Side-chain requirements of an antibody Fv modelled against a bacterial lysozyme inhibitor

The target was a bacterial lysozyme inhibitor with the sequence: MKKAFLFAALATIPTICLATPTLASVYIQYYNKDSQKYVMKAQMDGSTKEVTFDSSRTAAATIQGSGKVAIIETPCGKVEIKDNSKIEIKDGCIKVL

The starting antibody Fv had these heavy and light variable domains: VH: EVQLVQSGAEVKKPGSSVKVSCKASGYTSTYTFIHWVRQAPGQGLEWIGEINIENGEPKYNQKFKDRATLTVDKSTSTAYMELSSLRSEDTAVYYCARSDFDGSGLALDVWGQGTLVTVSS VL: DIQMTQSPSSVSASVGDRVTITCKASQSIQILLAWYQQKPGKSPKLLIYKANNLQSGVPSRFSDSGSGTDFTLTISSLQPEDFATYFCQQAKSLPYTFGGGTKVEIK

Here is the predicted structure of the unmutated complex.
């Protein structure tokens, strides 16, 4: 006669994956020389995300995901940005340094 | 090697102003920022603001916006911090410090020696 | 403003001890944390930037772990020259803010 140990139906435990820290997959250091803040679309991991570049400052931004490259849409065209890139923004255009 | 050399200690009366200089020697670039940080006796560090050495464009901690003025003389590679309407609680060591993209990014990798400003009646 | 809470405020330790110092941000700063060492009468010195990058010339006994809101500075084997005050600093948003400091004293 077996005890009703049933379930270890504790298979629900894999939800612990929710505790995994989110890693930034594309980290960008930027100098926005414009007095305008930009919220730009970024294509990464087959989806559209947003990245913000605060006005008139040197800062950092991240695009969260699993990819190592993002395509940022600017008023001057699309720019491919690799993880750990340094960029300058002038007149809405991105120059990769 | 980049070095930051600051002006000497100052003793001021309440209500007056102080102007501290910070001369940078060595390489500076369009990505070089001079930051101002103060430390009251026995206390922690407080960021006042930053200025781009190339174009002289400042950003301020809102706490100091009405009293602090950051400027740069690019021809001498010297940054200045002026603090007006001084009070006794402004007594502190005032540091200048540098950030640049080429190394530590946004961190302050070179510091001046500090300038003691004492405000007393 | 992002508040940086640093603990402990002081620690007494002997040469050779492992010392840990924690720094907690009031909101995520991702990896944009720096650590500074300050000796009495001296200006701060950068030790670590972007959470886990050791500044040139800093001994490998200094390290950081963490990201987001919780960071730990570790000195793996304390040396006589490490008795100082340590500050964390966030570089995520303006104004830049510092932890209250941790004084490491000889026991």
């Amino acid at each position: 006669m077996k005890k009703a140990f049933l379930f270890a139906a504790l298979a629900t435990i894999p939800t612990i994956c929710l505790a995994t820290p989110t890693l930034a997959s594309v980290y960008i250091q930027y100098y926005n020389k414009d007095s305008q803040k930009y919220v730009m679309k970024a294509q990464m991991d087959g989806s559209t995300k947003e990245v913000t570049f605060d006005s008139s400052r040197t800062a950092a931004a991240t695009i969260q995901g699993s990819g190592k490259v993002a395509i940022i849409e600017t008023p001057c065209g699309k720019v491919e940005i690799k993880d750990n890139s340094k960029i300058e923004i002038k007149d809405g255009c991105i120059k990769v340094l | 090697e980049v070095q930051l050399v600051q002006s000497g200690a100052e003793v001021k009366k309440p209500g007056s102003s102080v102007k501290v200089s910070c001369k940078a020697s060595g390489y500076t670039s369009t990505y070089t920022f001079i930051h101002w940080v103060r430390q009251a006796p026995g206390q922690g560090l407080e960021w006042i603001g930053e200025i781009n050495i190339e174009n002289g464009e400042p950003k301020y901690n809102q706490k100091f916006k009405d009293r602090a003025t950051l400027t740069v003389d690019k021809s001498t590679s010297t940054a200045y911090m002026e603090l007006s309407s001084l009070r006794s609680e402004d007594t502190a060591v005032y540091y200048c410090a540098r950030s640049d993209f080429d190394g530590s990014g946004l961190a302050l990798d070179v510091w001046g020696q500090g300038t003691l400003v004492t405000v007393s009646s | 403003d992002i508040q940086m809470t640093q603990s402990p405020s002081s620690v007494s330790a002997s040469v050779g001890d492992r010392v840990t110092i924690t720094c907690k941000a009031s909101q995520s700063i991702q990896i944009l944390l720096a650590w500074y060492q300050q000796k009495p009468g001296k200006s701060p010195k950068l030790l670590i930037y972007k959470a886990n990058n050791l500044q040139s010339g800093v001994p490998s006994r200094f390290s950081d772990s963490g990201s987001g809101t919780d960071f730990t500075l570790t000195i793996s084997s304390l040396q006589p020259e490490d008795f100082a005050t340590y500050f964390c600093q966030q570089a995520k948003s303006l104004p830049y803010t510092f932890g209250g400091g941790t004084k490491v004293e000889i026991k």

The site lay mostly on the target's strands, taking in Tyr27, Gln29 to Tyr31, Ser56 to Ala60, Thr62 and Lys86 to Glu88, together with loop residues such as Leu97. Numbering is sequential along each chain, and antibody residues are marked heavy or light. All structures and binding outcomes described here were predicted by a model, and none was measured.

The first step changed heavy Lys59 to Thr in CDR-H2 and heavy Phe101 to Val in CDR-H3, and computed binding went down. The lysine had rested on target Ser56, and the phenylalanine among target Gln29, Tyr30, Tyr31, Thr58, Lys86 and Leu97. Valine may be too small for that space, but the variant could not be placed reliably and neither mutation was tested alone.

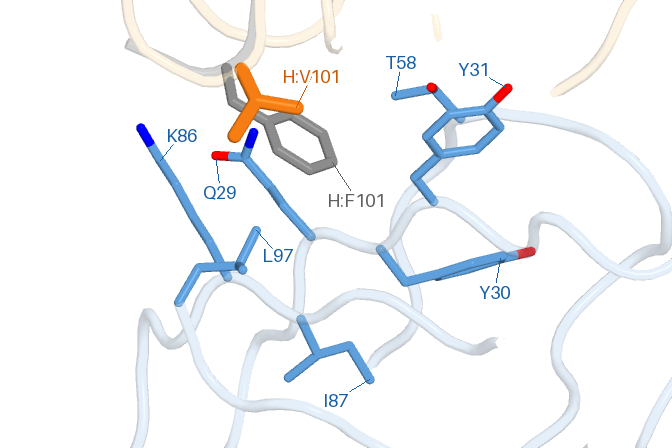
Heavy Phe101 to Val, overlaid on the earlier pose, with the old side chain gray, the new one orange and target residues including Tyr30, Lys86 and Leu97 blue. Here and below, any dashes link polar atoms that lie close in one sampled model; the text counts only contacts that most of the models share.

In CDR-L1, light Gln30 to Arg with light Ile31 to Val scored below the starting design. The glutamine had hydrogen bonded to target Thr62, and the isoleucine had lain against target Tyr27. The new binding position was too uncertain to show what replaced these contacts.

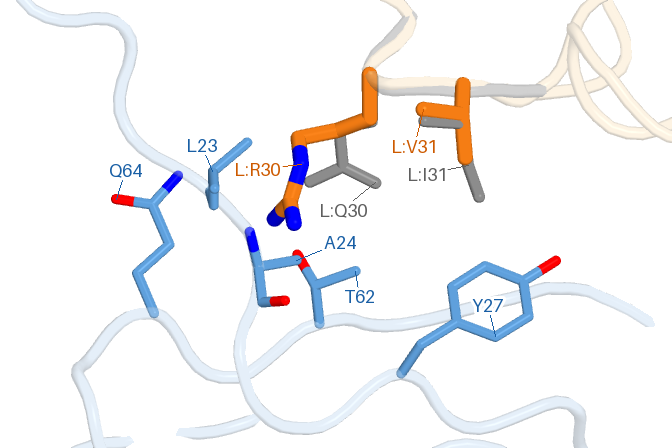
Light Gln30 to Arg and Ile31 to Val, overlaid on the earlier pose near target Tyr27 and Thr62.

Light Gln30 to Leu, made alone, left computed binding about level. Leucine gave up the hydrogen bond to target Thr62 but lay against both that residue and target Tyr27, while light Lys50 gained a hydrogen bond to target Gln29. These exchanges may have balanced, and the mutation was not kept.

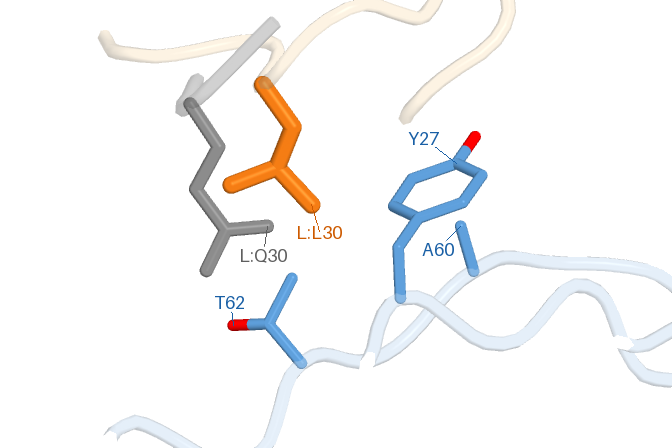
Light Gln30 to Leu beside target Tyr27, Ala60 and Thr62.

Heavy Thr30 to Met in CDR-H1, paired with light Gln30 to Tyr, also scored about the same as the start, which remained the running best. Methionine, like threonine, only grazed the target. The tyrosine met target Ser25, Tyr27 and Thr62, again replacing a hydrogen bond with broader contact.

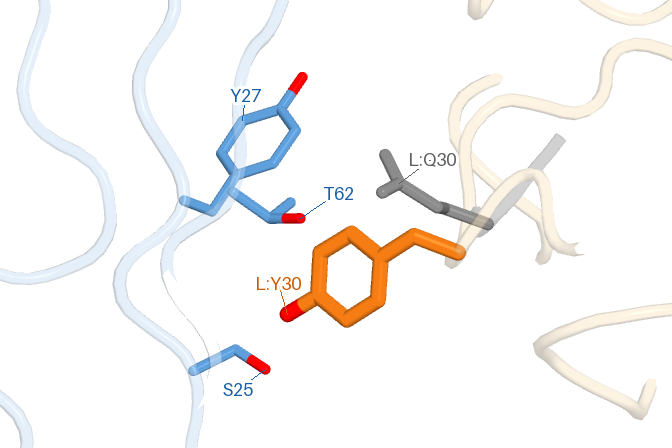
Light Gln30 to Tyr beside target Ser25, Tyr27 and Thr62.

The next step combined heavy Asn52 to Ile in CDR-H2 with heavy Phe101 to Tyr, and was computed to be roughly neutral. Isoleucine replaced a hydrogen bond to target Tyr31 with nonpolar contact. The tyrosine kept most of the phenylalanine's contacts and added hydrogen bonds to the target backbone. One mutation may have offset the other, and neither was retained.

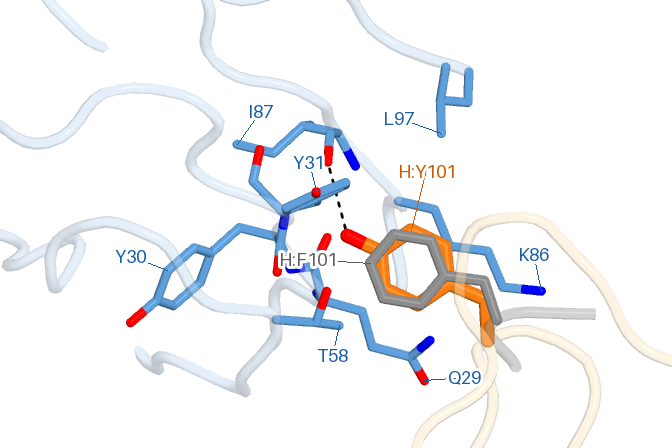
Heavy Phe101 to Tyr among target Gln29, Tyr30, Tyr31, Lys86 and Ile87.

Heavy Tyr31 to Val in CDR-H1, together with light Gln30 to Glu, made the Fv more likely to bind, by the model. Valine lost the tyrosine's contacts with target Tyr31, Glu88 and Leu97, while glutamate preserved the hydrogen bond to target Thr62. The Fv shifted, bringing heavy Phe33 onto target Arg57 and heavy Glu54 into a hydrogen bond with target Tyr31. That rearrangement may explain the gain, though neither mutation can be credited separately. Both entered the running best.

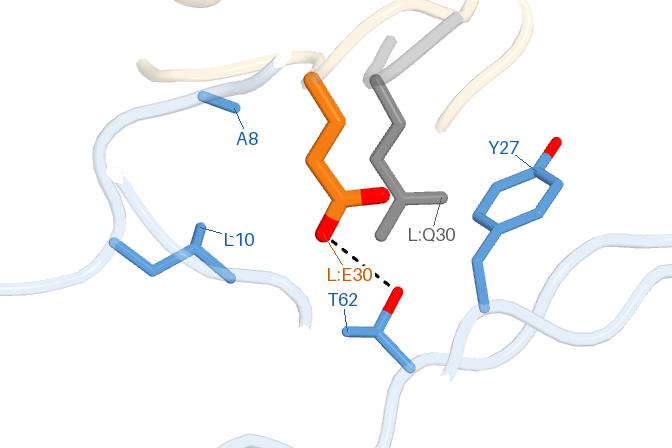
Light Gln30 to Glu near target Tyr27 and Thr62.

With heavy Phe33 to His in CDR-H1, computed binding went up sharply, and the mutation was carried forward. Phenylalanine had touched target Tyr31 and Ser56 to Thr58. Histidine stayed against target Arg57 and Thr58 and hydrogen bonded to the latter's backbone, suggesting that a compact polar ring suited this strand better than a purely nonpolar one. The Fv shifted again, and heavy Asp102 exchanged a backbone hydrogen bond to target Lys86 for a salt bridge.

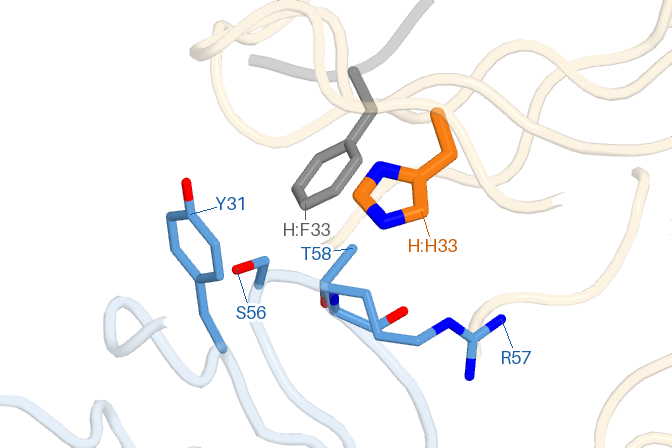
Heavy Phe33 to His beside target Tyr31, Ser56, Arg57 and Thr58.

Light Leu94 to Phe, in CDR-L3, was predicted to destabilize the complex. Both side chains lay against target Arg57, so the ring added bulk without finding a new partner. The contacts did not otherwise explain the loss.

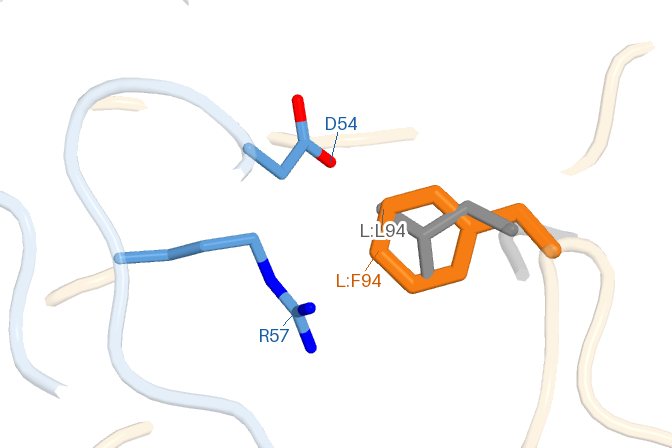
Light Leu94 to Phe near target Asp54 and Arg57.

Heavy Val31 to Tyr, a reversion, was combined with heavy Gly103 to Lys in CDR-H3, and the variant scored above the running best and replaced it. Valine had by then settled against target Tyr31 and Thr58; tyrosine kept both contacts and reached target Glu88 with a hydrogen bond. Neither glycine nor lysine made lasting contact with the target. The tyrosine offered the more visible explanation, but an effect of lysine on loop shape or charge could not be excluded.

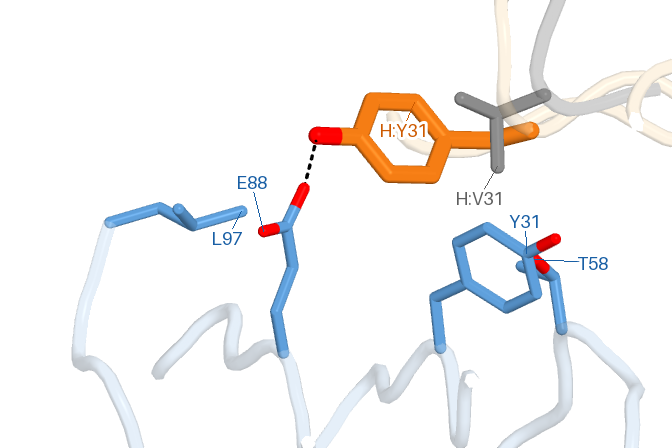
Heavy Val31 to Tyr near target Tyr31, Thr58, Glu88 and Leu97.

Heavy Tyr31 to Ala was computed to be strongly unfavorable. Alanine still touched target Tyr31 but no longer reached target Thr58 or Glu88. This single mutation showed that the tyrosine mattered in the current design, probably because its long ring spanned the gap and delivered a hydroxyl to the carboxylate.

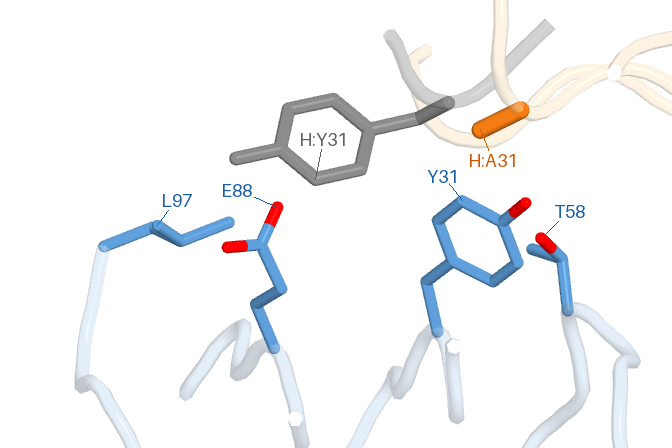
Heavy Tyr31 to Ala near target Tyr31, Thr58 and Glu88.

Heavy Glu54 to Arg in CDR-H2 and heavy Asp102 to Tyr in CDR-H3 together scored far below the running best. Arginine lost the glutamate's hydrogen bond to target Tyr31 and found no steady partner. Tyrosine remained against target Lys86 but, being uncharged, could not keep the salt bridge. Heavy His33 also lost its bond to the target backbone, so several losses may have contributed.

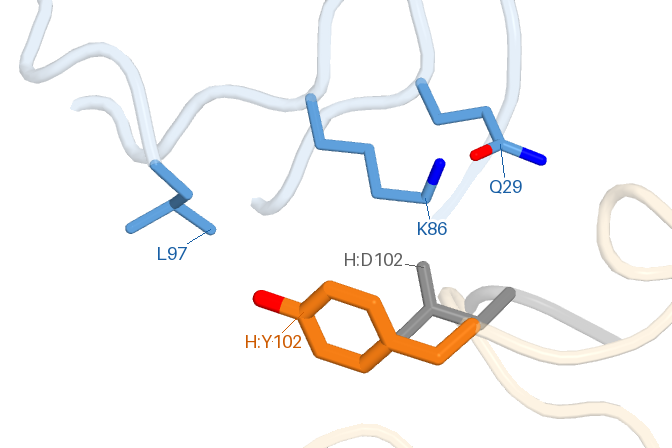
Heavy Asp102 to Tyr beside target Gln29, Lys86 and Leu97.

Light Ser28 to His, in CDR-L1, left computed binding essentially unchanged and was not kept. Each side chain only brushed target Gln64, consistent with a position at the rim of the interface.

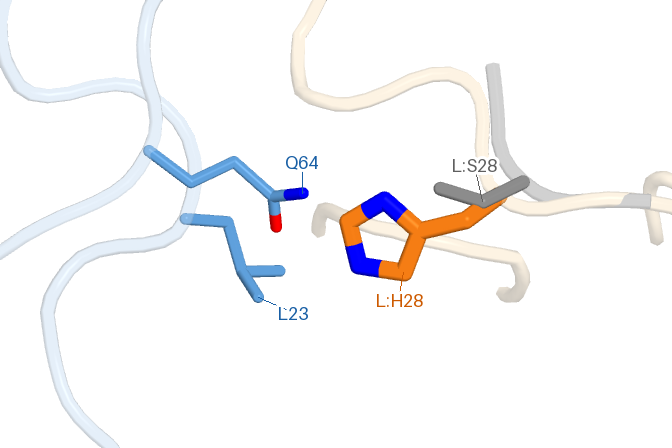
Light Ser28 to His near target Leu23 and Gln64.

After heavy Tyr31 to Leu and, in CDR-H2, heavy Asn55 to Arg, the Fv was much less likely to bind, by the model. Arginine hydrogen bonded to target Tyr31, which asparagine had scarcely reached. Leucine, however, lost target Thr58 and Glu88 just as alanine had, and the bond from heavy His33 to the target backbone disappeared. The parallel pointed toward the leucine without clearing the arginine.

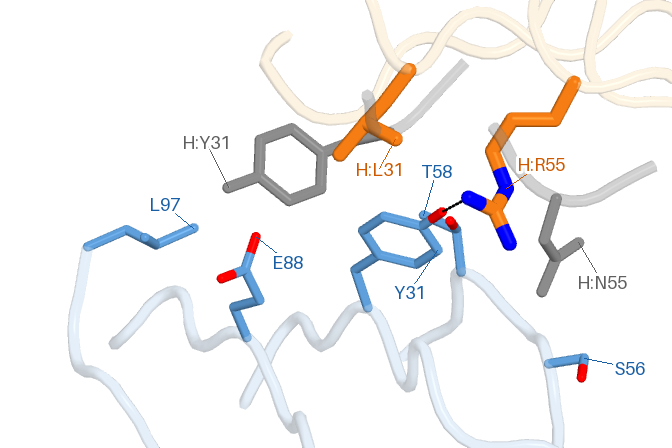
Heavy Tyr31 to Leu and Asn55 to Arg around target Tyr31, Ser56, Thr58 and Glu88.

Heavy Leu106 to Tyr in CDR-H3, with light Ser28 to Asp, lowered computed binding. Leucine had nestled among target Gln29, Thr58, Ala59 and Ala60, whereas tyrosine met only target Tyr27 and Ala60, perhaps because its ring did not fit the same space. The aspartate lost serine's faint contact with target Gln64, and its share of the decline was unresolved.

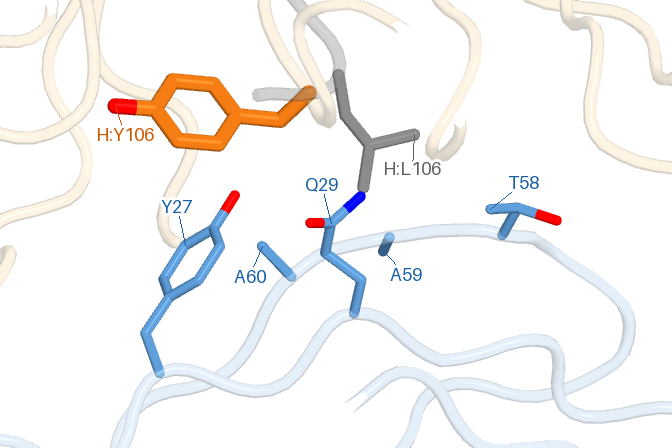
Heavy Leu106 to Tyr among target Tyr27, Gln29 and Thr58 to Ala60.

Light Leu94 to Trp was predicted to destabilize the complex severely. Tryptophan kept target Arg57 and added target Asp54, but hydrogen bonds from heavy Asn52 to the target Ser56 backbone and from heavy Glu54 to target Tyr31 were lost. Taken with the phenylalanine result, this suggested that growing bulk here disturbed the fit.

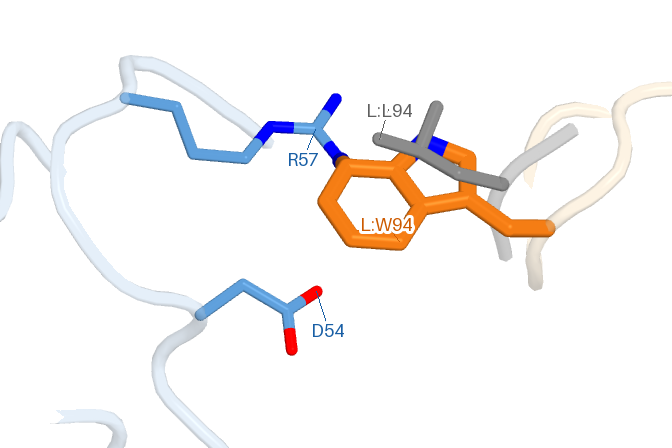
Light Leu94 to Trp near target Asp54 and Arg57.

Two CDR-H2 mutations, heavy Glu57 to Asn and heavy Lys59 to Gln, were computed to be unfavorable together. Asparagine kept the contact with target Ser56 and added a hydrogen bond to its backbone. The shorter, neutral glutamine lost lysine's hydrogen bonds to target Ser55, and heavy Asn52 and Glu54 lost their own bonds to the target. These losses presumably outweighed the gains.

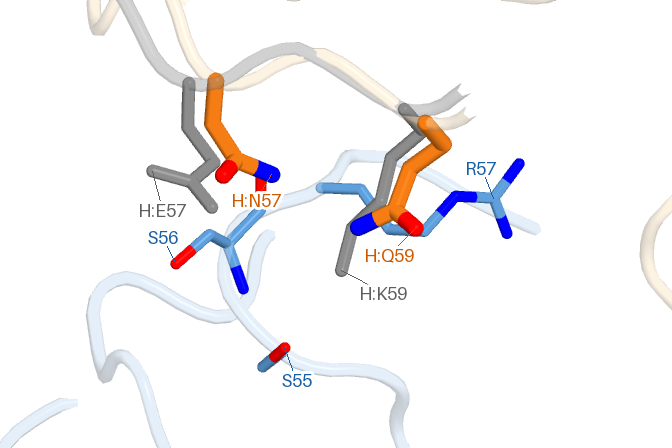
Heavy Glu57 to Asn and Lys59 to Gln beside target Ser55, Ser56 and Arg57.

On changing heavy Asn52 to Tyr, computed binding went down steeply. Tyrosine still hydrogen bonded to target Tyr31, but merely lay against target Ser56, whose backbone the asparagine had engaged. Heavy His33 and Glu54 also lost hydrogen bonds, as though the large ring had displaced its neighbors.

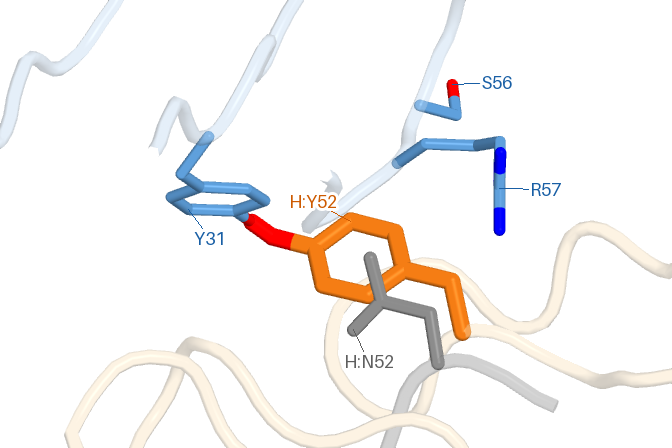
Heavy Asn52 to Tyr beside target Tyr31, Ser56 and Arg57.

Heavy His33 to Arg scored below the running best. Arginine stayed against target Arg57 and Thr58, but its hydrogen bond went to the threonine's side chain instead of the backbone. Phenylalanine had also lacked the backbone bond, supporting the inference that histidine's advantage lay there. A positive charge beside target Arg57 may have added to the cost.

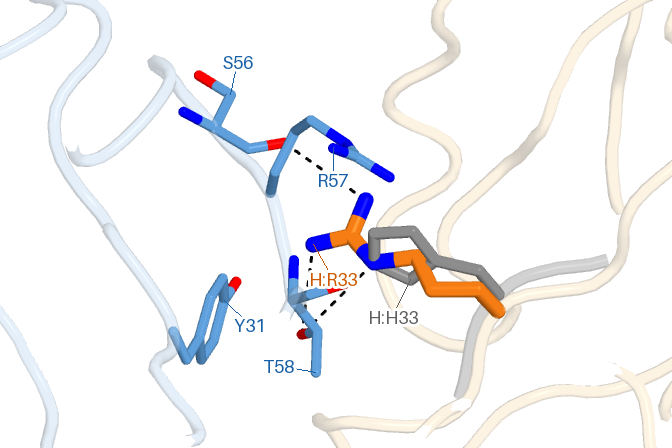
Heavy His33 to Arg beside target Ser56, Arg57 and Thr58.

The best design overall came from the ninth step and had the sequence: VH: EVQLVQSGAEVKKPGSSVKVSCKASGYTSTYTHIHWVRQAPGQGLEWIGEINIENGEPKYNQKFKDRATLTVDKSTSTAYMELSSLRSEDTAVYYCARSDFDKSGLALDVWGQGTLVTVSS VL: DIQMTQSPSSVSASVGDRVTITCKASQSIEILLAWYQQKPGKSPKLLIYKANNLQSGVPSRFSDSGSGTDFTLTISSLQPEDFATYFCQQAKSLPYTFGGGTKVEIK

It scored far above the start, and its interface was predicted with confidence. It carried heavy Phe33 to His, heavy Gly103 to Lys and light Gln30 to Glu, with heavy Tyr31 restored. Of the three differences, only the histidine had been tested alone.

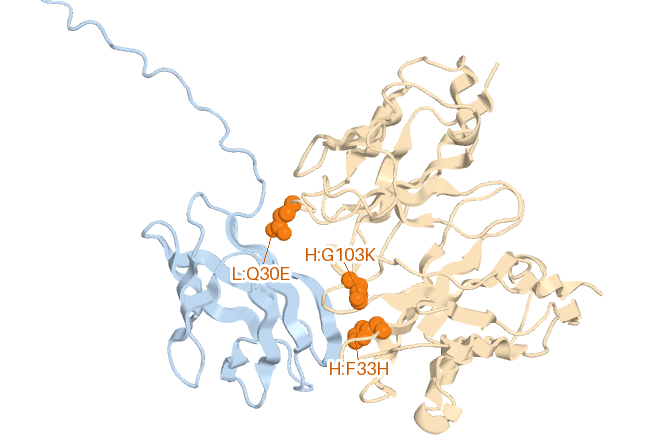
The final complex, with the target pale blue, the Fv pale orange and side chains that differ from the start as orange spheres.

Overall, the predictions favored closely fitting side chains supported by well-placed polar groups. The clearest preferences were histidine at heavy 33, bonding to the target Thr58 backbone; tyrosine at heavy 31, reaching target Glu88 in the final arrangement; a compact residue such as asparagine at heavy 52, between target Tyr31 and Ser56; and leucine at light 94, against target Arg57. Paired mutations gave less direct support for hydrophobic heavy Phe101 and Leu106 on the strands, acidic heavy Glu54 and Asp102 facing target Tyr31 and Lys86, and heavy Lys59 at target Ser55. Light 28 and 30 tolerated some variety. The predictions argued against aromatic bulk at heavy 52 or light 94, phenylalanine or arginine at heavy 33 and, once the histidine was present, aliphatic residues at heavy 31.